# Antibody substitutions against a cupin domain-containing protein

The target is a cupin domain-containing protein from Actinomycetota.

Target sequence: MRAWHLHEIEMPHGTRSPVVLDSEDSRAVLIGLDPGQELGEHQVRERAWVIVVDGEIEVDSTEGSVAAPTGTLLEFDPTERRTVRSPNGARLLILFAPWPGPGHYPG

Starting antibody Fv, numbered sequentially along each chain: VH: QITLKESGPTLVKPTQTLTLTCTFSGFDLNEVFTIVSWIRQPPGKALEWLASISWKDEKYNNPSLKSRLTVTKDTSKNQVVLTMTNMDPVDTATYYCARSYGEGGGGGYFSVWGQGTLVTVSS VL: DIQMTQSPSSLSTSVGDRVTITCRASQGIGYDLAWYQQKPGKAPKLLIYAADNLQSGVASRFSGSGSGTDFTFTISSLQPEDVATYFCQQYYDYHATFGQGTKLEIK

This is the structural model for those sequences.
């Protein structure tokens, strides 16, 4: 059993200080967004979940837009395009499973 | 504004090792989901992806070039370095670095490109 | 690897004409296709991503369509500044591959 206290992990440079909490067949990444930082429009091959650990985010996707306060869990379909904005700052845990998905690395 | 610029020798002799540097601004390679890639284009031919390095220091090399390629990053200088061993005249091409953004495999599509640098391999 | 076959290899047409370029993948790639414009002595410029999404700042006369293995790039009304070589690229797997290009000229 491994445990992390997600509120206590230091991320002094926002999106430049991600913390990887991977397992053998899944990826977990803790990401800090300073006020006004964003995860620009992107897509991911794997299915992803985003948990708002602290603060709040605004998410745009092809399926619509949502405001997500602390405690929100978001699920994205594989390859769904999304943009994550954080006007006031946020702390997010992102999970990908399976990791790596098919075609992620060379055969 | 995101910019990238390739630098290094323009003339290399066969069998020598090529070292190219991509210097960029407007983003930091430590930023989550950031990927920098090397792509080349022989004169009059199709583009060929060579290698990529991600924000996590994950490295992807074109399998057709086997172990000739090494890609590294220096985030303090905003630089990515490509090393290519055993150069041959067929490796004469314009070499580009490019930025993509995402998580979940390879380089994706390349939204911003450097101007390119022509490398000629000749005795 | 995934081979991209582009046609025609060259095209000469008149200002104001509709231009159509096709790209075929050797296997299904969903919507993971980009189109680039390259002018002589210049780097490629991204025009379209995800088969039909126009990149910010790109003129609305450019469009894309298709999915799976067959993709089409269209210029609705050719302008003098559109003289260039156009490439498709798949990003379905990590090993990006490009079409051979279509050289577009004005008569």
């Amino acid at each position: 059993m491994r445990a992390w206290h997600l509120h206590e992990i230091e991320m002094p440079h926002g999106t430049r200080s991600p913390v990887v909490l991977d397992s053998e067949d899944s990826r977990a990444v803790l990401i800090g967004l300073d006020p006004g930082q964003e995860l620009g429009e992107h897509q991911v091959r794997e299915r992803a979940w985003v948990i708002v650990v602290d603060g709040e985010i605004e998410v745009d996707s092809t399926e619509g837009s949502v405001a997500a306060p602390t405690g929100t869990l978001l699920e994205f379909d594989p390859t769904e395009r999304r943009t994550v904005r954080s006007p006031n700052g946020a702390r997010l845990l992102i999970l990908f499973a399976p990791w790596p998905g098919p075609g992620h690395y060379p055969g | 504004q995101i910019t990238l610029k390739e630098s290094g020798p323009t003339l290399v002799k066969p069998t020598q090792t090529l070292t190219l540097t991509c210097t960029f601004s407007g983003f930091d390679l430590n930023e989550v989901f950031t990927i920098v890639s090397w792509i080349r284009q022989p004169p009059g031919k199709a583009l060929e992806w060579l290698a990529s390095i991600s924000w996590k220091d994950e490295k992807y090399n074109n399998p057709s070039l086997k172990s000739r390629l090494t890609v590294t990053k220096d985030t303090s200088k905003n630089q990515v370095v490509l090393t290519m061993t055993n150069m041959d005249p067929v490796d004469t091409a314009t070499y580009y670095c490019a930025r993509s953004y995402g998580e979940g495999g390879g380089g994706g599509y390349f939204s911003v490109w450097g101007q390119g640098t022509l490398v000629t391999v000749s005795s | 690897d995934i081979q991209m076959t582009q046609s025609p290899s060259s095209l000469s047409t008149s200002v104001g004409d509709r231009v159509t370029i096709t790209c075929r993948a050797s296997q299904g790639i969903g919507y993971d296709l980009a189109w680039y414009q390259q002018k002589p002595g210049k780097a490629p410029k991204l025009l379209i991503y995800a088969a039909d999404n126009l990149q910010s700042g790109v003129a609305s006369r450019f469009s894309g369509s298709g999915s799976g293995t067959d993709f089409t790039f269209t210029i609705s009304s050719l302008q003098p500044e559109d003289v260039a070589t156009y490439f498709c690229q798949q990003y379905y797997d990590y090993h990006a591959t490009f079409g051979q290009g279509t050289k577009l000229e004005i008569k």

All structures and changes in binding described here are computed predictions, not measurements.

1. What does heavy-chain F33→L do in CDR-H1? The variant is predicted to bind far more weakly than the starting design, our current lead. The phenylalanine rests against the target's H42 and F96, whereas the leucine variant cannot be placed reliably on the target. Leucine is also hydrophobic, so a broad, flat ring may be what suits these aromatic neighbours.

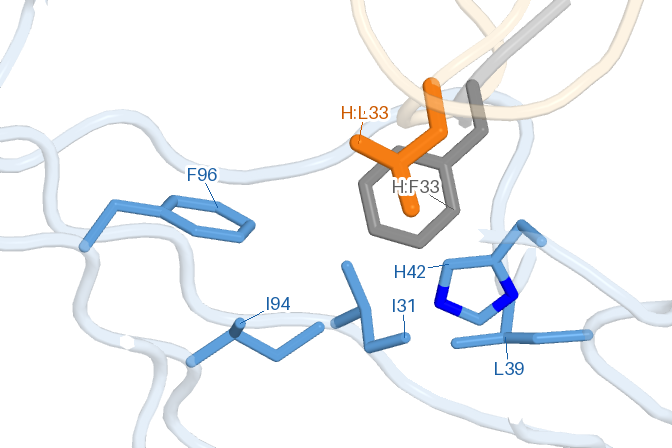
Heavy-chain F33→L, with the old side chain gray, the new one orange and target residues, including H42 and F96, blue. Each close-up shows one of several predicted models, with close polar atoms joined by dashes; only those that persist from model to model count as bonds in the text.

2. How does heavy-chain E31→F fare in the same loop? It makes a much poorer predicted binder. The glutamate lies against the target's R16, and with phenylalanine no dependable complex emerges. An acidic side chain plausibly suits that positively charged neighbour better than a bulky, nonpolar ring does.

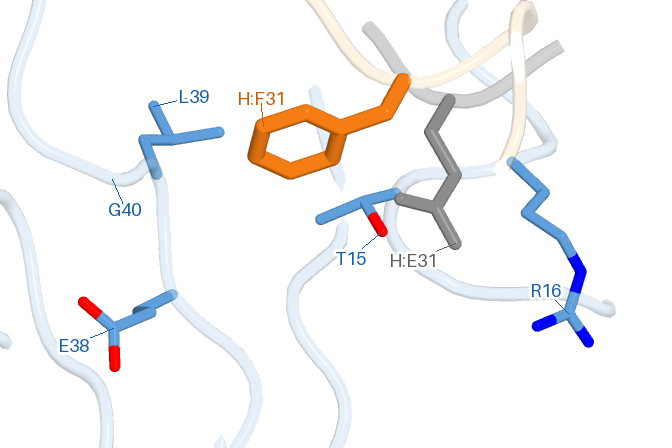
Heavy-chain E31→F, overlaid on the earlier design's pose, near target T15 and R16.

3. What follows from heavy-chain E103→D in CDR-H3? Predicted binding is far weaker. The glutamate forms a salt bridge with the target's R27 and touches its V44, F96 and W99, while the aspartate variant's position is uncertain. The charge is unchanged and the side chain is just one carbon shorter, which suggests that reach matters here.

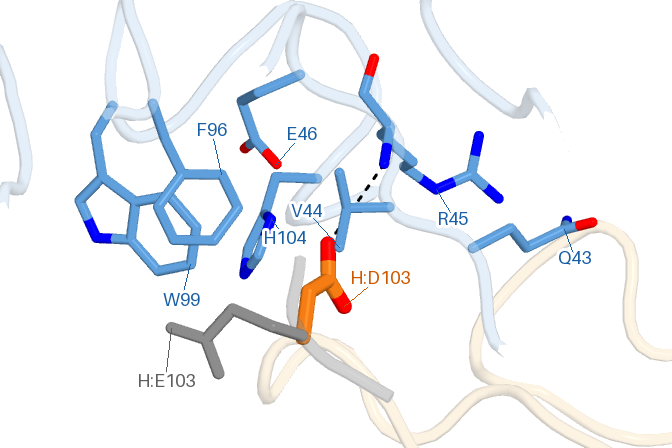
Heavy-chain E103→D among target V44, F96 and W99.

4. What if heavy-chain F33→L is paired with heavy-chain Y60→M in CDR-H2? The pair is predicted to bind much more weakly than the current lead. It removes the rings that meet the target's H42 and F96 and its Y105, respectively, leaving no trustworthy binding arrangement. Since F33→L is already damaging alone, this step says little about the methionine.

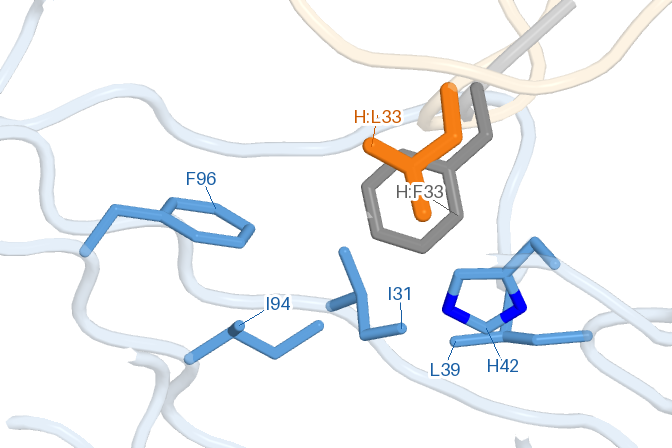
Heavy-chain F33→L beside target I31, H42 and F96.

5. How do heavy-chain F33→N and light-chain N53→Y, in CDR-L2, work together? They give a far poorer predicted binder, whose contacts cannot be read with confidence. Light-chain N53 only grazes the target's R81, whereas heavy-chain F33 sits against aromatic side chains. A small polar amide probably replaces that ring poorly, though the two effects are not separated.

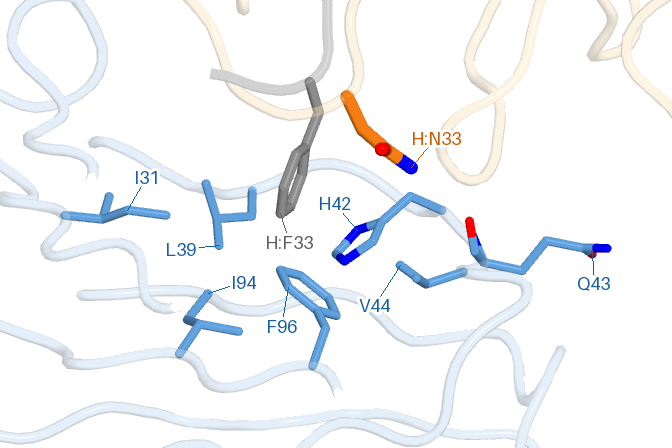
Heavy-chain F33→N, overlaid on the earlier design's pose, with target H42 and F96.

6. What happens with heavy-chain G104→L in CDR-H3? The antibody is predicted to bind far more weakly. The glycine lightly brushes the target's V44, R45, E46, W99 and H104, and the leucine variant finds no convincing fit. There may be no room for a side chain, or the loop may need glycine's backbone freedom.

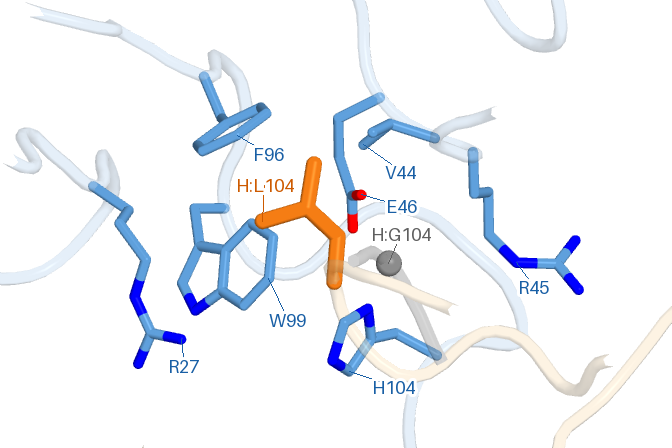
Heavy-chain G104→L, overlaid on the earlier design's pose, among target V44, W99 and H104.

7. And heavy-chain F33→R? This is a much poorer predicted binder too, with no well-defined complex. A flexible, positive side chain replaces the ring beside the target's H42 and F96. Variants with leucine, asparagine and arginine all fall short, consistent with a preference for an aromatic residue here.

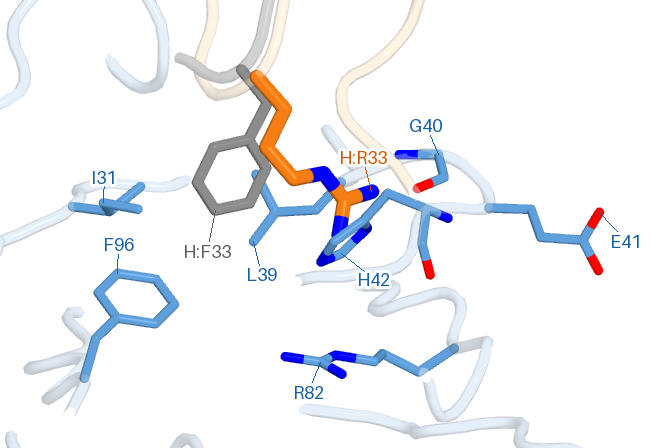
Heavy-chain F33→R, overlaid on the earlier design's pose, near target E41, H42 and F96.

8. Where does heavy-chain E31→Y leave the design? It is predicted to bind far more weakly than the current lead. The glutamate beside the target's R16 is gone, and the tyrosine's contacts are uncertain. The outcome echoes phenylalanine's despite the added hydroxyl, pointing to lost charge or excess bulk.

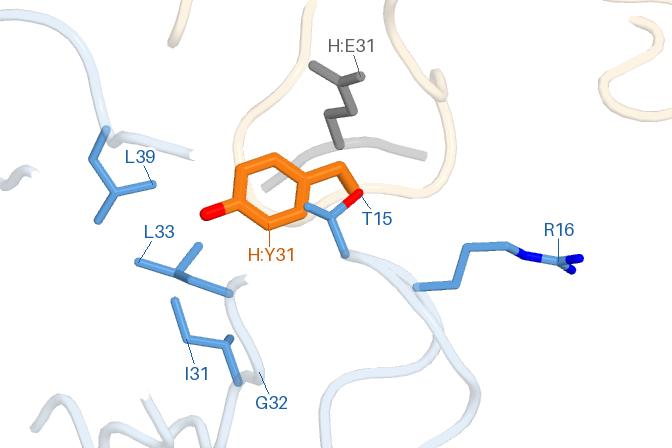
Heavy-chain E31→Y with target T15, R16 and I31.

9. What comes of heavy-chain E58→W in CDR-H2 plus light-chain Y49→R in the framework? The result is a far poorer predicted binder with no reliable placement. Heavy-chain E58 makes a salt bridge to target R27 and a hydrogen bond to target Y105, while light-chain Y49 lies against target E41 and hydrogen-bonds to it. Disturbing either site could account for the drop.

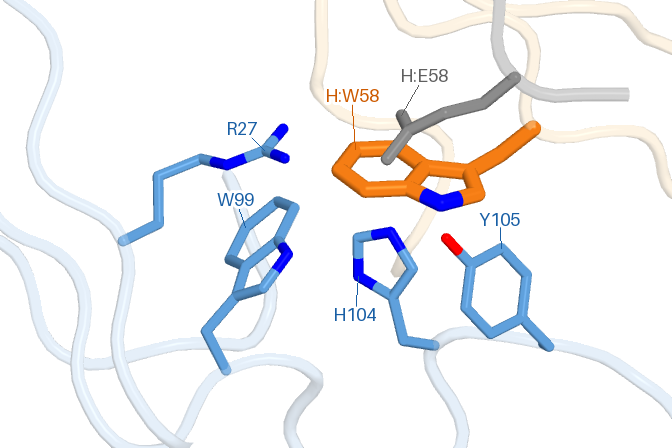
Heavy-chain E58→W near target R27, W99 and Y105.

10. What is the effect of heavy-chain G105→L in CDR-H3? The variant is predicted to bind more weakly, though the loss is smaller than at the neighbouring glycine. The original backbone hydrogen-bonds to the target's H104, and the leucine model is too uncertain to show whether that survives. A branched side chain may alter the loop's shape.

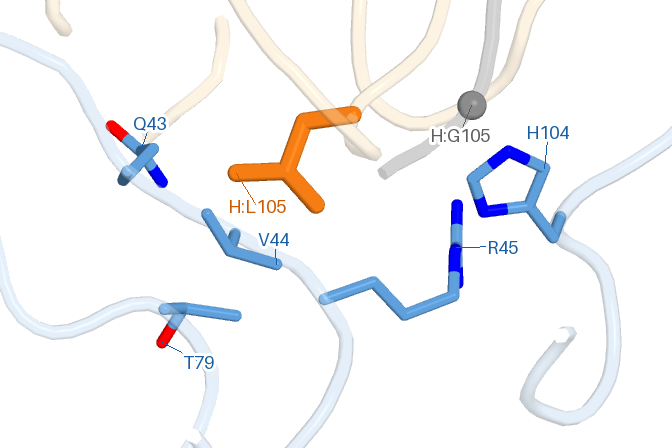
Heavy-chain G105→L beside target Q43, R45 and H104.

11. How does light-chain Y94→W in CDR-L3 compare? It is a poorer predicted binder than the current lead. The tyrosine nestles against H104, Y105 and P106 in a target loop, while the tryptophan variant has no settled position. Both residues are aromatic, so the ring's size and shape probably matter.

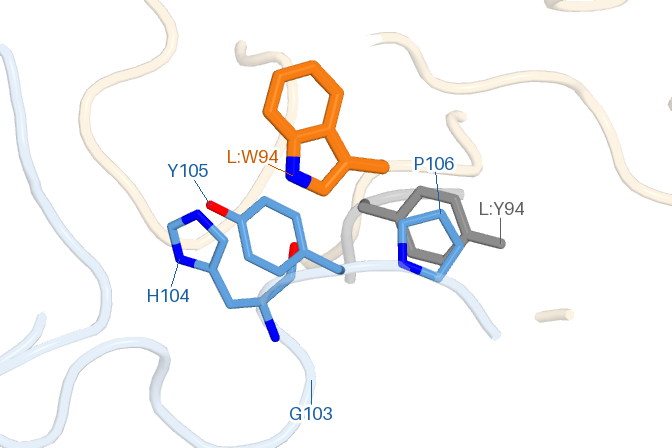
Light-chain Y94→W with target H104, Y105 and P106.

12. What about light-chain Y31→A in CDR-L1 with light-chain H95→P in CDR-L3? This variant is predicted to bind more tightly and becomes the current lead, carrying both substitutions forward. Neither position touches the target steadily before or after, but light-chain D93 gains a salt bridge to target R45. Proline restricts the backbone and might hold CDR-L3 in a suitable shape, although neither substitution can be credited alone.

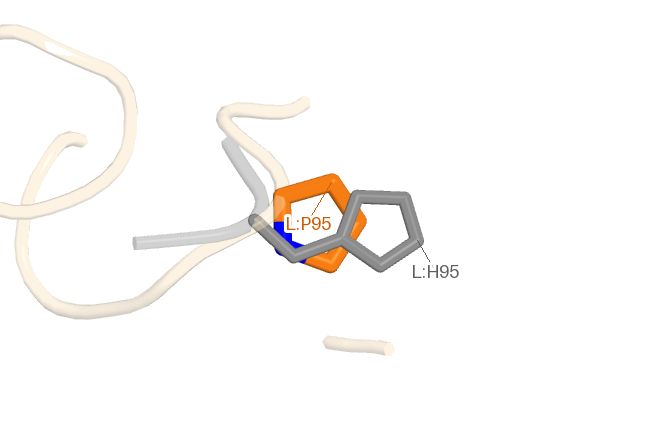
Light-chain H95→P, with no target residue near enough to be drawn.

13. What does light-chain Y92→R in CDR-L3 change? It yields a better predicted binder, and the substitution joins the current lead. Tyrosine and arginine both hydrogen-bond to the target's R45 through the backbone, and elsewhere heavy-chain P63 comes to rest against target P106. The local contacts do not explain the gain, which may reflect a shift in how the antibody sits.

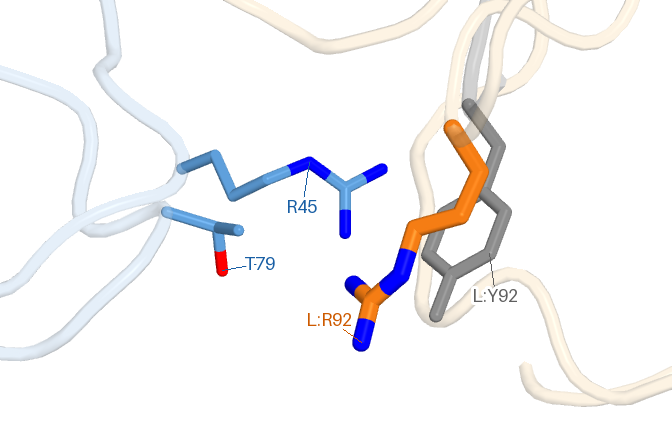
Light-chain Y92→R near target R45 and T79.

14. How do heavy-chain N61→D in CDR-H2 and light-chain N53→T fare? Predicted binding is about the same, so neither is kept. Heavy-chain position 61 skims the target's P106 with either residue, and light-chain position 53 loses its faint contact with target R81. Such marginal contacts seem to leave room for these modest changes.

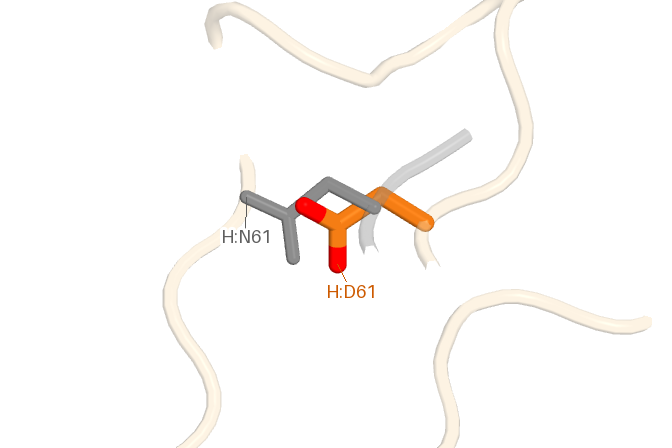
Heavy-chain N61→D, with no target residue within drawing range.

15. What results from heavy-chain Y60→R with light-chain A50→R in CDR-L2? The design is predicted to bind far more weakly, and its place on the target becomes unclear. In the current lead, the tyrosine lies against target Y105 and P106, and the alanine against target R81. An arginine beside R81 could bring crowding and charge repulsion, but losing the tyrosine ring may matter as much.

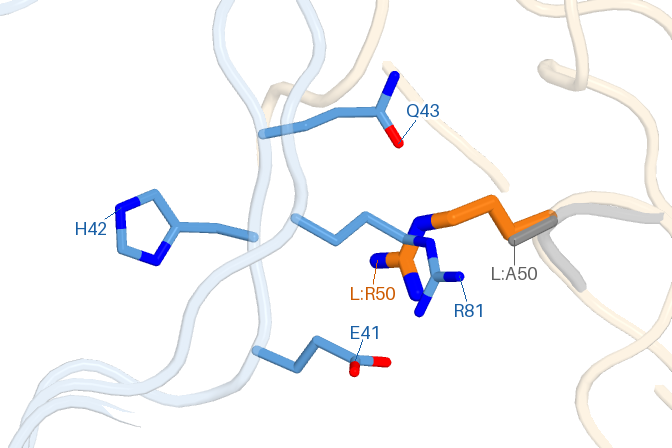
Light-chain A50→R, overlaid on the earlier design's pose, near target E41 and R81.

16. What happens when light-chain D32→N in CDR-L1 accompanies light-chain Y49→R? Together they make a much poorer predicted binder, without a credible bound structure. The original residues hydrogen-bond to the target's Q43 and E41, respectively. Arginine might look like a natural partner for E41, yet both variants containing Y49→R fare badly. It is never tried alone, so its share remains uncertain.

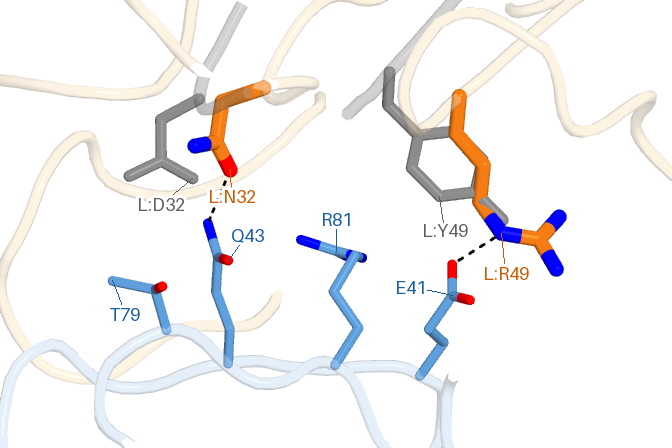
Light-chain Y49→R and D32→N with target E41, Q43 and R81.

17. Where do heavy-chain N61→Q and light-chain Y94→K rank? The variant is predicted to bind more weakly than the current lead. Glutamine gives up a slight touch on target P106, while lysine keeps P106 but loses the tyrosine's contacts with target H104 and Y105. Reduced packing is a likely cause and fits the sensitivity seen with tryptophan, though the glutamine may contribute.

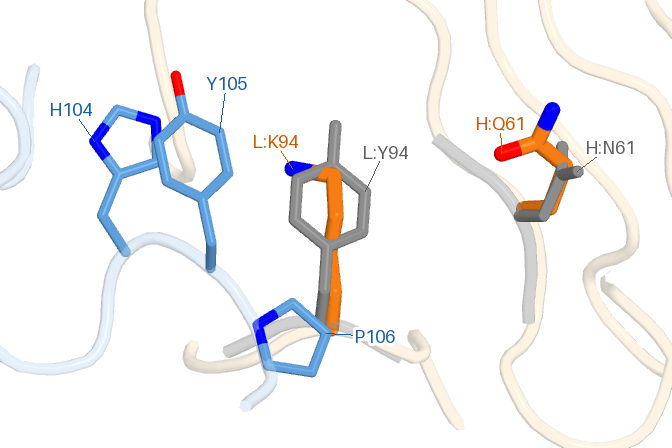
Light-chain Y94→K and heavy-chain N61→Q beside target H104, Y105 and P106.

18. What do heavy-chain K56→D and E58→T do in CDR-H2? They produce a better predicted binder, and both are kept. The lysine touches target V20 but puts a positive charge near target R27; the aspartate forms a salt bridge with R27 instead. Threonine gives up the glutamate's bridge to R27 and hydrogen bond to target Y105, and rests against Y105. Elsewhere, heavy-chain F33 loses contact with target F96. Removing repulsion while retaining a salt bridge plausibly explains the gain, which belongs to the pair.

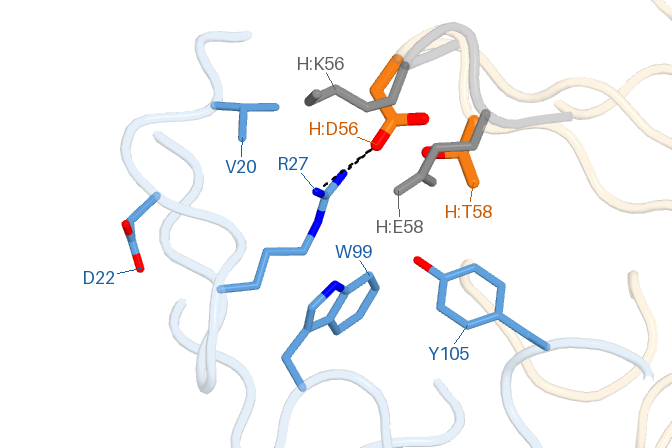
Heavy-chain K56→D and E58→T with target V20, R27 and Y105.

The design from step 18 is the best of the series and is predicted to bind far more tightly than the start. It carries heavy-chain K56→D and E58→T and light-chain Y31→A, Y92→R and H95→P, and its interface is modelled with confidence.

Final sequence: VH: QITLKESGPTLVKPTQTLTLTCTFSGFDLNEVFTIVSWIRQPPGKALEWLASISWDDTKYNNPSLKSRLTVTKDTSKNQVVLTMTNMDPVDTATYYCARSYGEGGGGGYFSVWGQGTLVTVSS VL: DIQMTQSPSSLSTSVGDRVTITCRASQGIGADLAWYQQKPGKAPKLLIYAADNLQSGVASRFSGSGSGTDFTFTISSLQPEDVATYFCQQYRDYPATFGQGTKLEIK

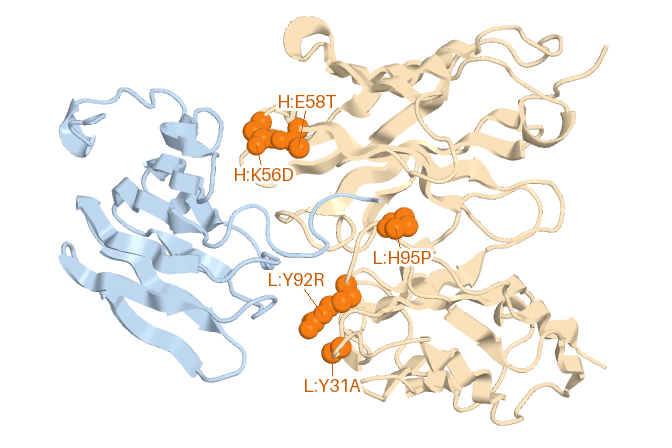
The whole final complex, with the target pale blue, the binder pale orange and side chains that differ from the start as orange spheres.

Against this target, the predictions favor acidic side chains facing its arginines: heavy-chain D56 and E103 at R27, heavy-chain E31 beside R16, and light-chain D93 at R45. Heavy-chain position 103 appears to need glutamate's full length. They also favor particular rings, with heavy-chain F33 against target H42 and light-chain Y94 along target H104 to P106. Heavy-chain Y60 and light-chain D32, Y49 and A50 look worth keeping, though they are changed only in pairs. Heavy-chain V32, W55 and Y101 add packing but are never varied.

The predictions argue against rings at heavy-chain position 31 and leucine at heavy-chain glycines 104 and 105. More tentatively, they disfavor positive charge at heavy-chain 56 and light-chain 50, next to target R27 and R81. That caution is local, since the favored CDR-L3 has arginine at position 92, with its backbone hydrogen-bonded to target R45.